Side-chain replacements in a minibinder against a wheat jacalin-type lectin domain

The target was a jacalin-type lectin domain-containing protein from Triticum.

Target sequence: MSKPVKIGPWGGDGGEPRDIEYTPFALVGVAVRSGDAINGVRFTYVDTSGNLHEEEWGGSEAEKFEELLLQELEYVEEISGTYGSPPESYVTSLELVTNKGRTIRGGTAGSGGSFNVPLVSARIIGFFGAAGTTYIDSFGIYVGFAA

Starting minibinder: DLVLYFAAKFYKLAMFIMKEMSKLLSKKEQKEVAKEMKKAAEDFSKKLQEINAAGKNVEEEMEKARQEAIKTLIDIIKEFGVEKVIEKVYKFLQ

Predicted complex (target, then binder):
């Protein structure tokens, strides 16, 4: 099993570092809490030892909650989003797209910058970044190819 | 790596079942179901590792183990009296 590749993060320099403790093999579910920006994320992944783990970062209060529980042959293959300019240097919008065309979207466009990573023959299997008590300050992805 | 492939698929099903059952159960019942689902997933993962180590008809034996593990999940659904979820399980598996 090849080691996952980290891409990103995107966003600002605030918040506390957030990362996963175990080497990811497969994403099982992901959720985004949002309003005018991305308040929090929650995701569940299987590690390379076959164990399931859940992470929840950022704030717990939000106007919108969207969740994807991935189907058996469903994978996240694209991430895009925006982030703000100082003093609002956090992730302002986020979109995840699966190979089955399902999406999870949150937040509103920011003025700082944007990112878009469509994967070819690869999939998003985990995340990292930084978060505080209210927002996701920066957000990055682990990329892998299942055998 | 058939062990991880089968385990990930089972966890996706187990998470789906948990979500559907939680719509119908109290918070106390949800905690009880989570414990039983975790045990079922752990037992299945252990069985997969045993089949992989045995090395004979591995994929066929793992599929048989998966069918037995799914029966265990269905039994959990029945134990908590929310049989409506069973139909959704079969739709998920299609």
């Amino acid at each position: 099993m090849s080691k996952p590749v980290k891409i990103g993060p995107w966003g600002g320099d605030g918040g506390e570092p957030r990362d996963i403790e175990y080497t990811p093999f497969a994403l099982v579910g992901v959720a985004v809490r949002s309003g005018d920006a991305i308040n929090g994320v929650r995701f569940t992944y299987v590690d390379t030892s076959g164990n399931l783990h859940e992470e929840e970062w950022g704030g717990s209060e939000a106007e919108k909650f969207e969740e994807l529980l991935l189907q058996e042959l469903e994978y996240v293959e694209e991430i895009s989003g925006t982030y703000g300019s100082p003093p609002e240097s956090y992730v302002t919008s986020l979109e995840l797209v699966t190979n089955k065309g399902r999406t999870i979207r949150g937040g509103t466009a920011g003025s700082g910058g944007s990112f878009n990573v469509p994967l070819v023959s690869a999939r998003i299997i985990g995340f990292f970044g930084a978060a505080g008590t209210t927002y996701i300050d920066s957000f990055g992805i682990y990329v892998g190819f299942a055998a | 790596d058939l062990v991880l492939y089968f385990a990930a698929k089972f966890y996706k099903l187990a998470m789906f079942i948990m979500k559907e059952m939680s719509k119908l159960l109290s918070k106390k019942e949800q905690k009880e179901v989570a414990k039983e689902m975790k045990k079922a997933a752990e037992d299945f993962s252990k069985k997969l590792q045993e089949i992989n180590a045995a090395g004979k008809n591995v994929e066929e034996e793992m599929e048989k183990a998966r069918q037995e593990a799914i029966k265990t999940l269905i039994d959990i659904i029945k134990e908590f009296g929310v049989e409506k979820v069973i139909e959704k399980v079969y739709k998920f598996l299609q």

All structures and binding outcomes described here were predicted by computation, and none was measured.

The first mutant, D1L+L4F, was predicted to bind more weakly than the starting design, which served as the parent. It removed a negative charge from the binder's N-terminus and placed an aromatic ring early in helix 1. Neither design could be positioned reliably on the target, so the decline could not be traced to any contact.

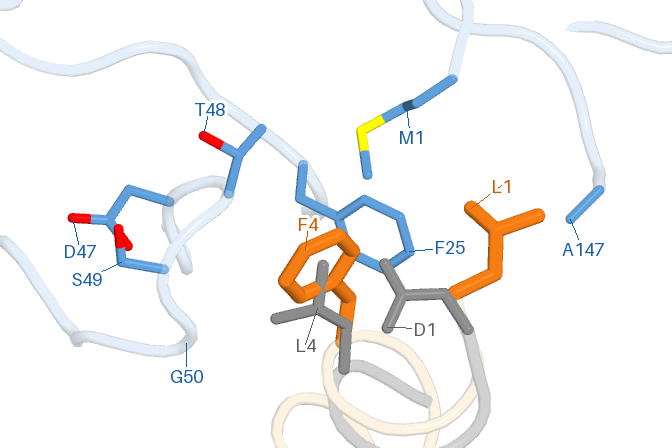
Close-up of D1L+L4F, with old side chains in gray, new ones in orange and target residues, including M1, F25 and T48, in blue. Each close-up shows one of several predicted models, with close polar atoms joined by dashes; the description keeps to bonds found in a majority of the models.

Weaker binding was also predicted for K12W+F92Q. This mutant exchanged a lysine in helix 1 for a bulky aromatic residue, and a phenylalanine in helix 4 for a polar one. Its placement on the target was again uncertain, and the effects of the two replacements could not be separated. The starting design remained the parent.

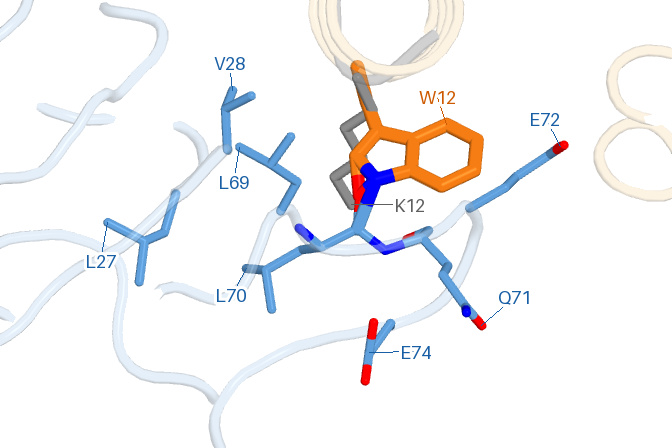
The K12W replacement, shown with target residues including V28, L70, Q71 and E74.

The L4P mutant was predicted to bind far more tightly. Whereas the parent had no well-defined binding mode, the mutant did, with P4 resting against target F25 and T48. Proline is well tolerated in the first turn of a helix, and its compact ring often packs favorably against aromatic side chains, so it may have suited both the start of helix 1 and the surface opposite. This mutant became the parent.

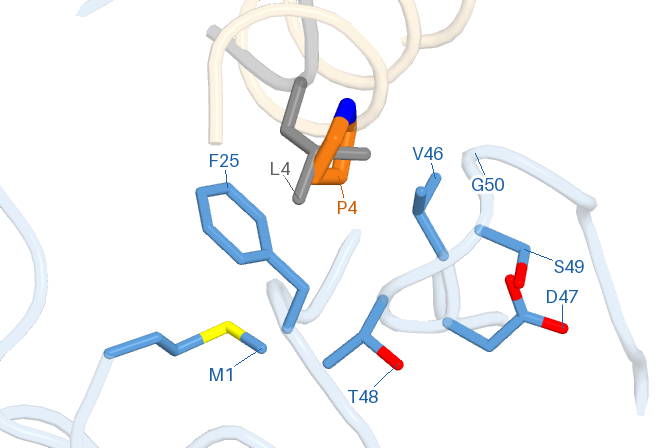
The L4P replacement, shown with target residues including F25, V46 and T48.

With K12A, predicted binding was much weaker. In the parent, K12 lay against target V28 and L70 and donated hydrogen bonds to the backbone of target Q71 and E74. Alanine only grazed the hydrophobic pair and could not supply those bonds. Binder Y11 also lost its contact with target V28, as did binder F92 with target E72. The lysine thus appeared to use both its hydrocarbon stem and its charged tip, and it was retained.

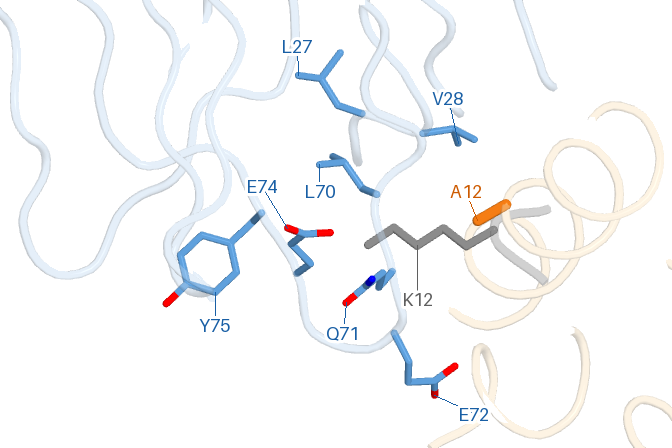
The K12A replacement, with V28, L70, Q71 and E74 among the target residues drawn.

The K19I mutant was predicted to bind more weakly and was set aside. Both lysine and isoleucine at this helix 1 position made contact with target L69, so the contacts did not account for the difference.

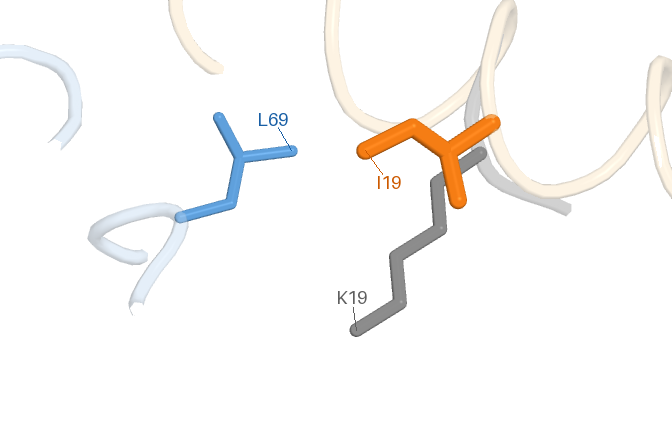
The K19I replacement beside target L69.

Together, K9R+F16I tightened predicted binding. Arginine at position 9 preserved the packing and the salt bridge that lysine had made with target E72. Two turns further along helix 1, I16 settled against target L69, whereas F16 had made no persistent contact with the target. The added hydrophobic contact was a plausible source of the gain, but neither replacement was tested alone. Both were carried forward, giving the parent L4P+K9R+F16I.

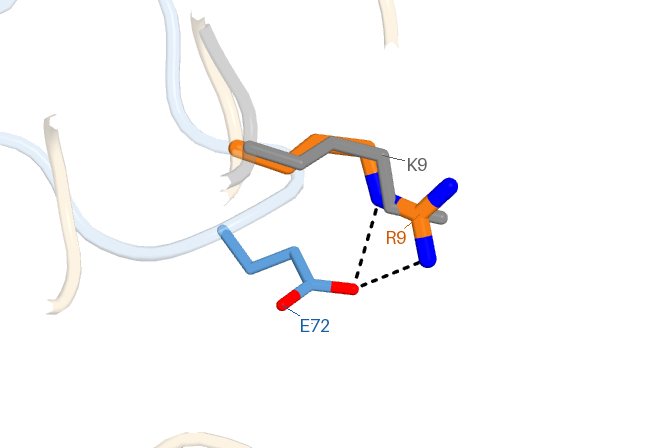
The K9R replacement beside target E72.

On this background, K12S was predicted to bind more weakly. The parent's lysine packed against target V28 and L70 and hydrogen-bonded to the backbone of target E74. Serine made only marginal contact with the first two and no bond to the third. Although a hydroxyl can donate a hydrogen bond, this side chain was probably too short to deliver it, and the mutant was not kept.

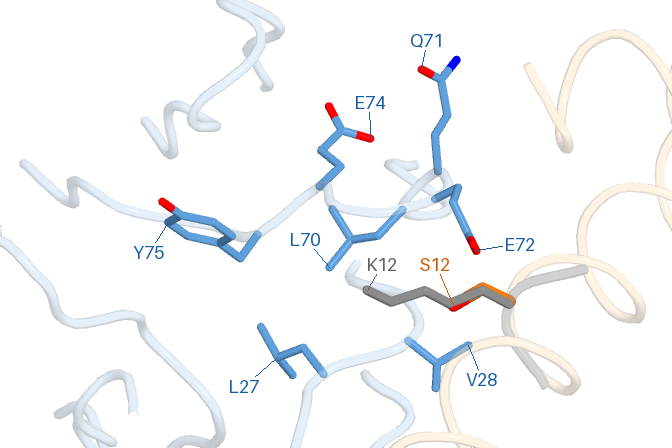
The K12S replacement, shown with target residues including V28, L70 and E74.

The K12M replacement likewise weakened predicted binding. Methionine, which is unbranched and close to lysine in length, maintained the packing against target V28 and L70, but the hydrogen bond to the target E74 backbone was gone. So was a salt bridge between binder R66 and target E72. Covering the hydrophobic pair therefore seemed insufficient without the polar interactions, and the parent was unchanged.

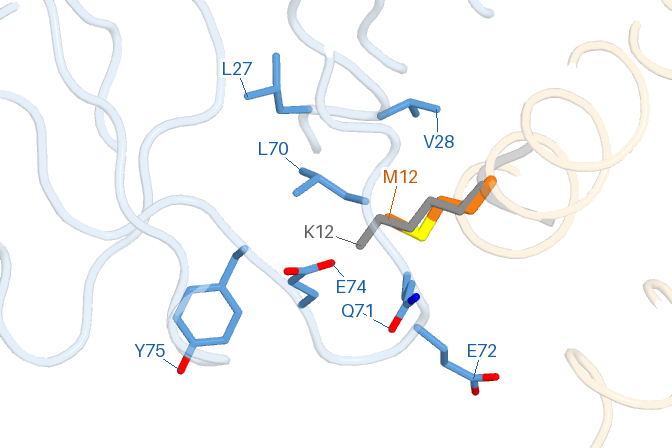
The K12M replacement, shown with target residues including V28, L70, E72 and E74.

The K12I mutant was predicted to bind far more weakly and was discarded. It could no longer be placed on the target with confidence, so its contacts were unknown. Isoleucine has no side-chain donor for the bond to target E74, and its branching near the backbone may also have fitted poorly where the slender lysine had passed target V28 and L70.

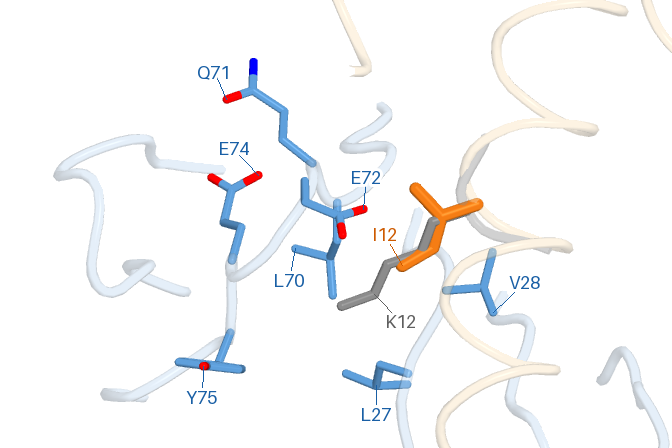
The K12I replacement, with L27, V28, L70 and E74 among the target residues drawn.

D1E left predicted binding essentially unchanged. The binder's N-terminal aspartate had touched target M1 and F25, while glutamate kept the same charge and touched only M1. The contact between this loop position and target F25 apparently mattered little, and the replacement was not adopted.

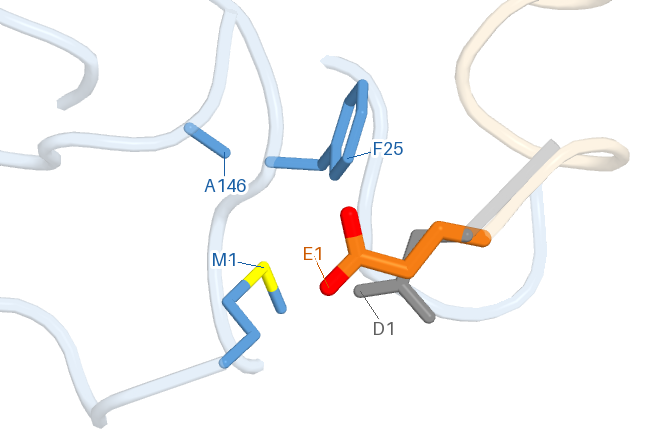
The D1E replacement with target M1, F25 and A146.

For K12R+K19I, the prediction was weaker binding than the parent's. R12 retained the packing against target V28 and L70 and hydrogen-bonded to the backbone of target L27, E72 and E74. I19 still met target L69 but lacked the salt bridge that K19 made with target E67 in this parent. Because K19I alone had been unfavorable on an earlier background, it could have explained the decline, which left the merit of arginine at position 12 unresolved. Neither replacement was kept.

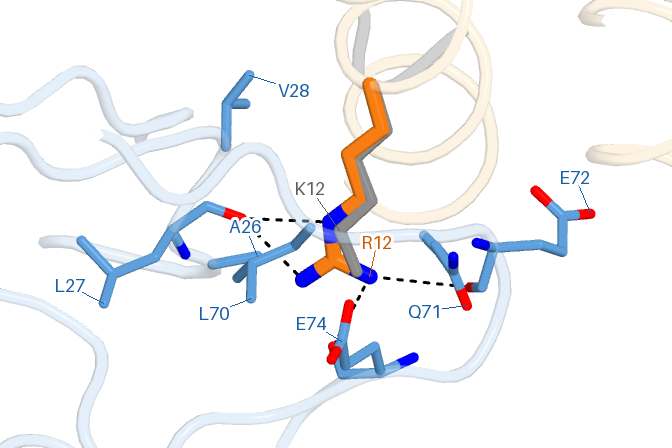
The K12R replacement, shown with target residues including L27, V28, L70, E72 and E74.

The P4Q+K12Y mutant was predicted to bind much more weakly and was dropped. It gave up both the proline that rested on target F25 and T48 and the lysine that reached past target V28 and L70 to the E74 backbone, and no dependable binding mode remained. Earlier mutants had shown both positions to be sensitive, so either replacement might have been responsible.

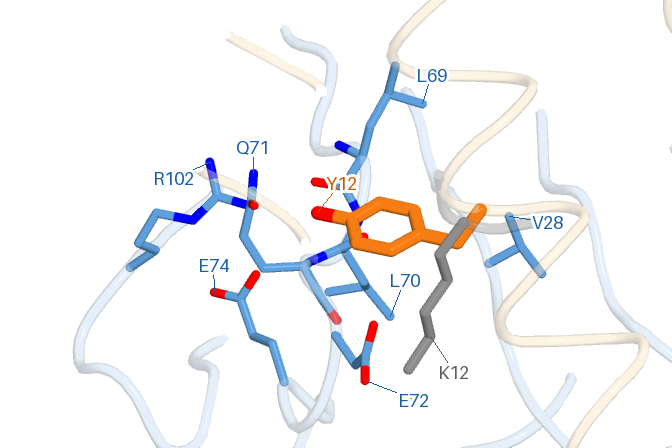
The K12Y replacement, with the mutant superimposed on the parent's pose, near target residues including V28, L70 and E74.

P4W caused a large fall in predicted binding strength. Tryptophan contacted target M1, F25 and A26, but the proline's contact with target T48 disappeared, and neighboring binder Y5 no longer packed against target F25. The large ring may have disturbed a close fit at the start of helix 1 that the proline allowed. P4 was retained.

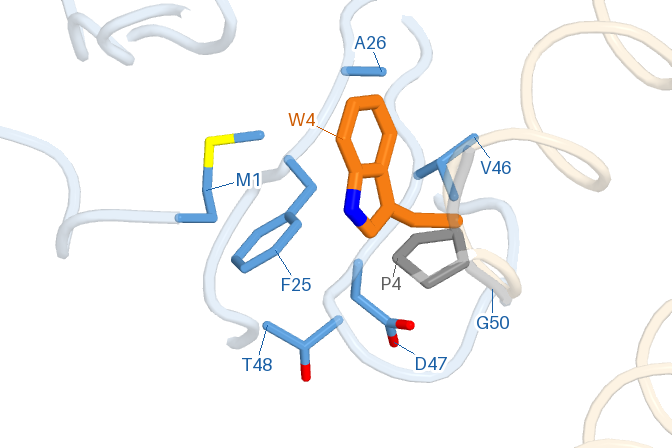
The P4W replacement, shown with target residues including M1, F25, A26 and T48.

The A7M mutant was predicted to bind more tightly. Both alanine and methionine at this helix 1 position lay against target G50, and a hydrogen bond from binder Q49 to the backbone of target S49 was lost, so the contacts offered no clear explanation. Glycine leaves its backbone exposed, and the longer, flexible methionine may have covered that surface more fully. The parent became L4P+A7M+K9R+F16I.

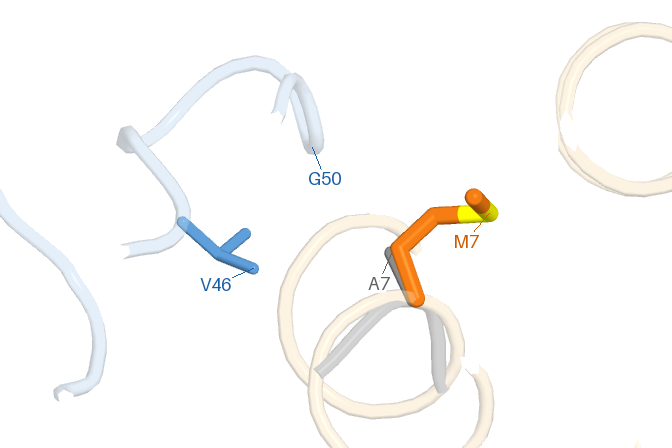
The A7M replacement with target V46 and G50.

With V3H, the binder was predicted to bind about as tightly as the parent. Valine, near the start of helix 1, had only brushed target S49, whereas histidine formed a hydrogen bond to its backbone. Elsewhere, binder R9 lost its packing against target E72. These changes may have offset each other or both been minor, and V3 was kept.

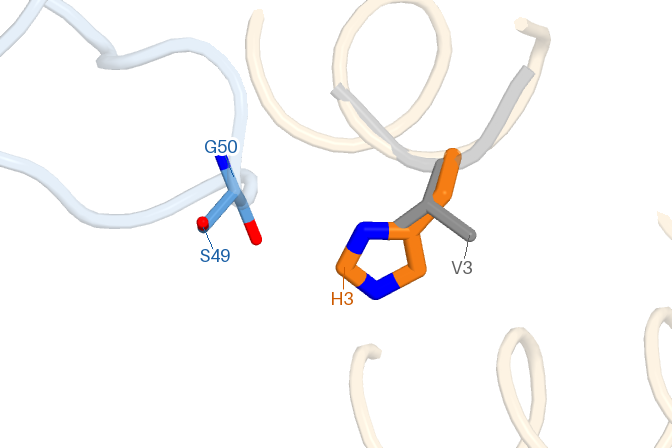
The V3H replacement with target S49 and G50.

Far weaker binding was predicted for K12A+M15L. Alanine again scarcely reached target V28 and L70, and the hydrogen bonds to the backbone of target Q71 and E74 were lost. One helical turn away, L15 contacted target V28 as methionine had. The earlier result for K12A alone suggested that losing the lysine was the main cause, although M15L was never isolated. The mutant was not carried forward.

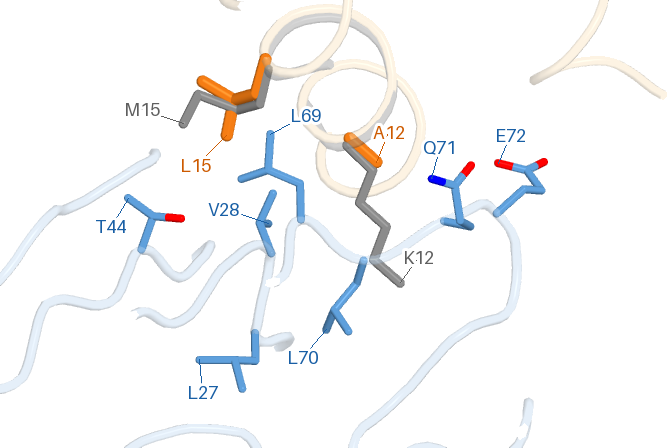
The K12A+M15L replacements, shown with target residues including V28, L69, L70 and Q71.

K84E made no appreciable difference to predicted binding. Neither lysine nor glutamate at this helix 4 position had a lasting contact with the target, which probably explained why a charge reversal was tolerated. The parent stayed as it was.

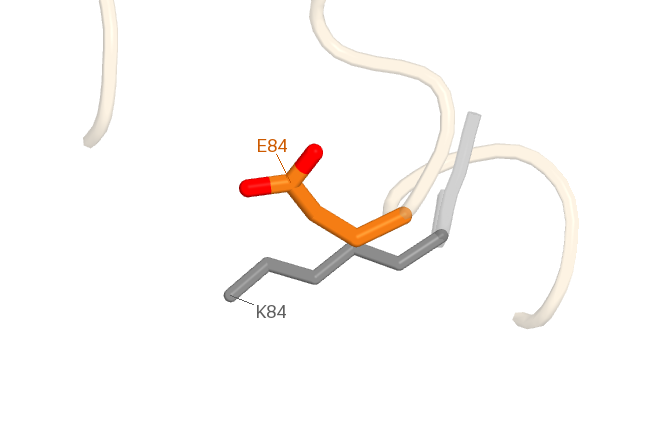
The K84E replacement, with no target residue near enough to be drawn.

The A8F mutant was predicted to bind more weakly and was not adopted. Alanine in helix 1 had sat against target V46. Phenylalanine kept that contact and extended to target F25 and A26, but binder R9 lost its packing against target E72. The extra bulk may have kept the helix from seating as well, even though the side chain itself touched more of the target.

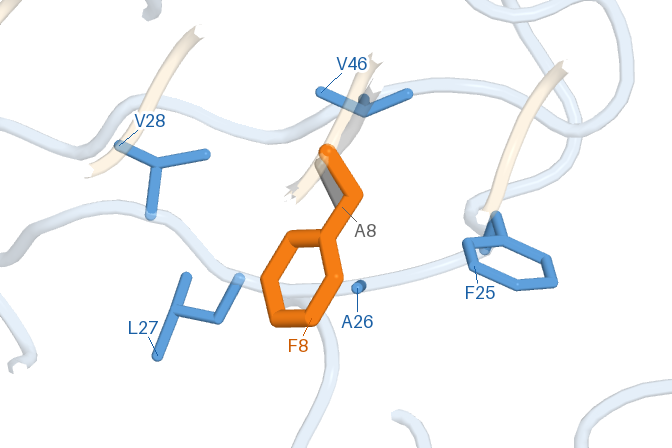
The A8F replacement, shown with target residues including F25, A26 and V46.

The best design of the series was L4P+A7M+K9R+F16I. It was predicted to bind far more tightly than the starting design, and its interface was modelled with confidence.

Final sequence: DLVPYFMARFYKLAMIIMKEMSKLLSKKEQKEVAKEMKKAAEDFSKKLQEINAAGKNVEEEMEKARQEAIKTLIDIIKEFGVEKVIEKVYKFLQ

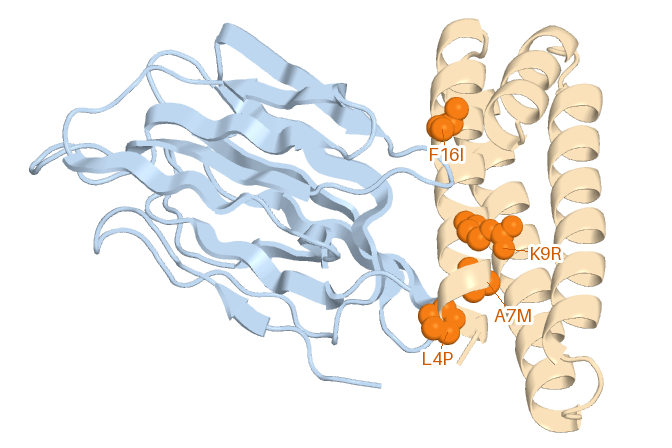
The whole final complex, with the target in pale blue, the binder in pale orange and the side chains that differ from the start as orange spheres.

Overall, the predictions favored a binder that laid helix 1 across hydrophobic residues on the target's strands and added polar interactions beside them. Positions 4 and 12 were the most sensitive of those tested. Position 4 favored a compact proline against target F25 and T48. Position 12 favored lysine, apparently because its long, unbranched stem covered target V28 and L70 while its amino group reached the backbone of target Q71 and E74. Between them, methionine was preferred to alanine at position 7, over target G50, and alanine to phenylalanine at position 8, against target V46. Arginine at 9, paired with target E72, and isoleucine at 16, against target L69, were favored as a combination. Lysine was preferred to isoleucine at 19, where it met target L69 and E67.

The remaining contacts came from binder Y5 on target F25, Y11 on target V46 and L52, M15 on target V28, F92 on target Q71 and E72, and a salt bridge from R66 in helix 3 to target E72, although none of these binder positions was varied alone. The predictions argued against short or purely hydrophobic side chains at position 12, leucine or tryptophan at position 4, and aromatic bulk at position 8, while the replacements tried alone at positions 1, 3 and 84 made little difference.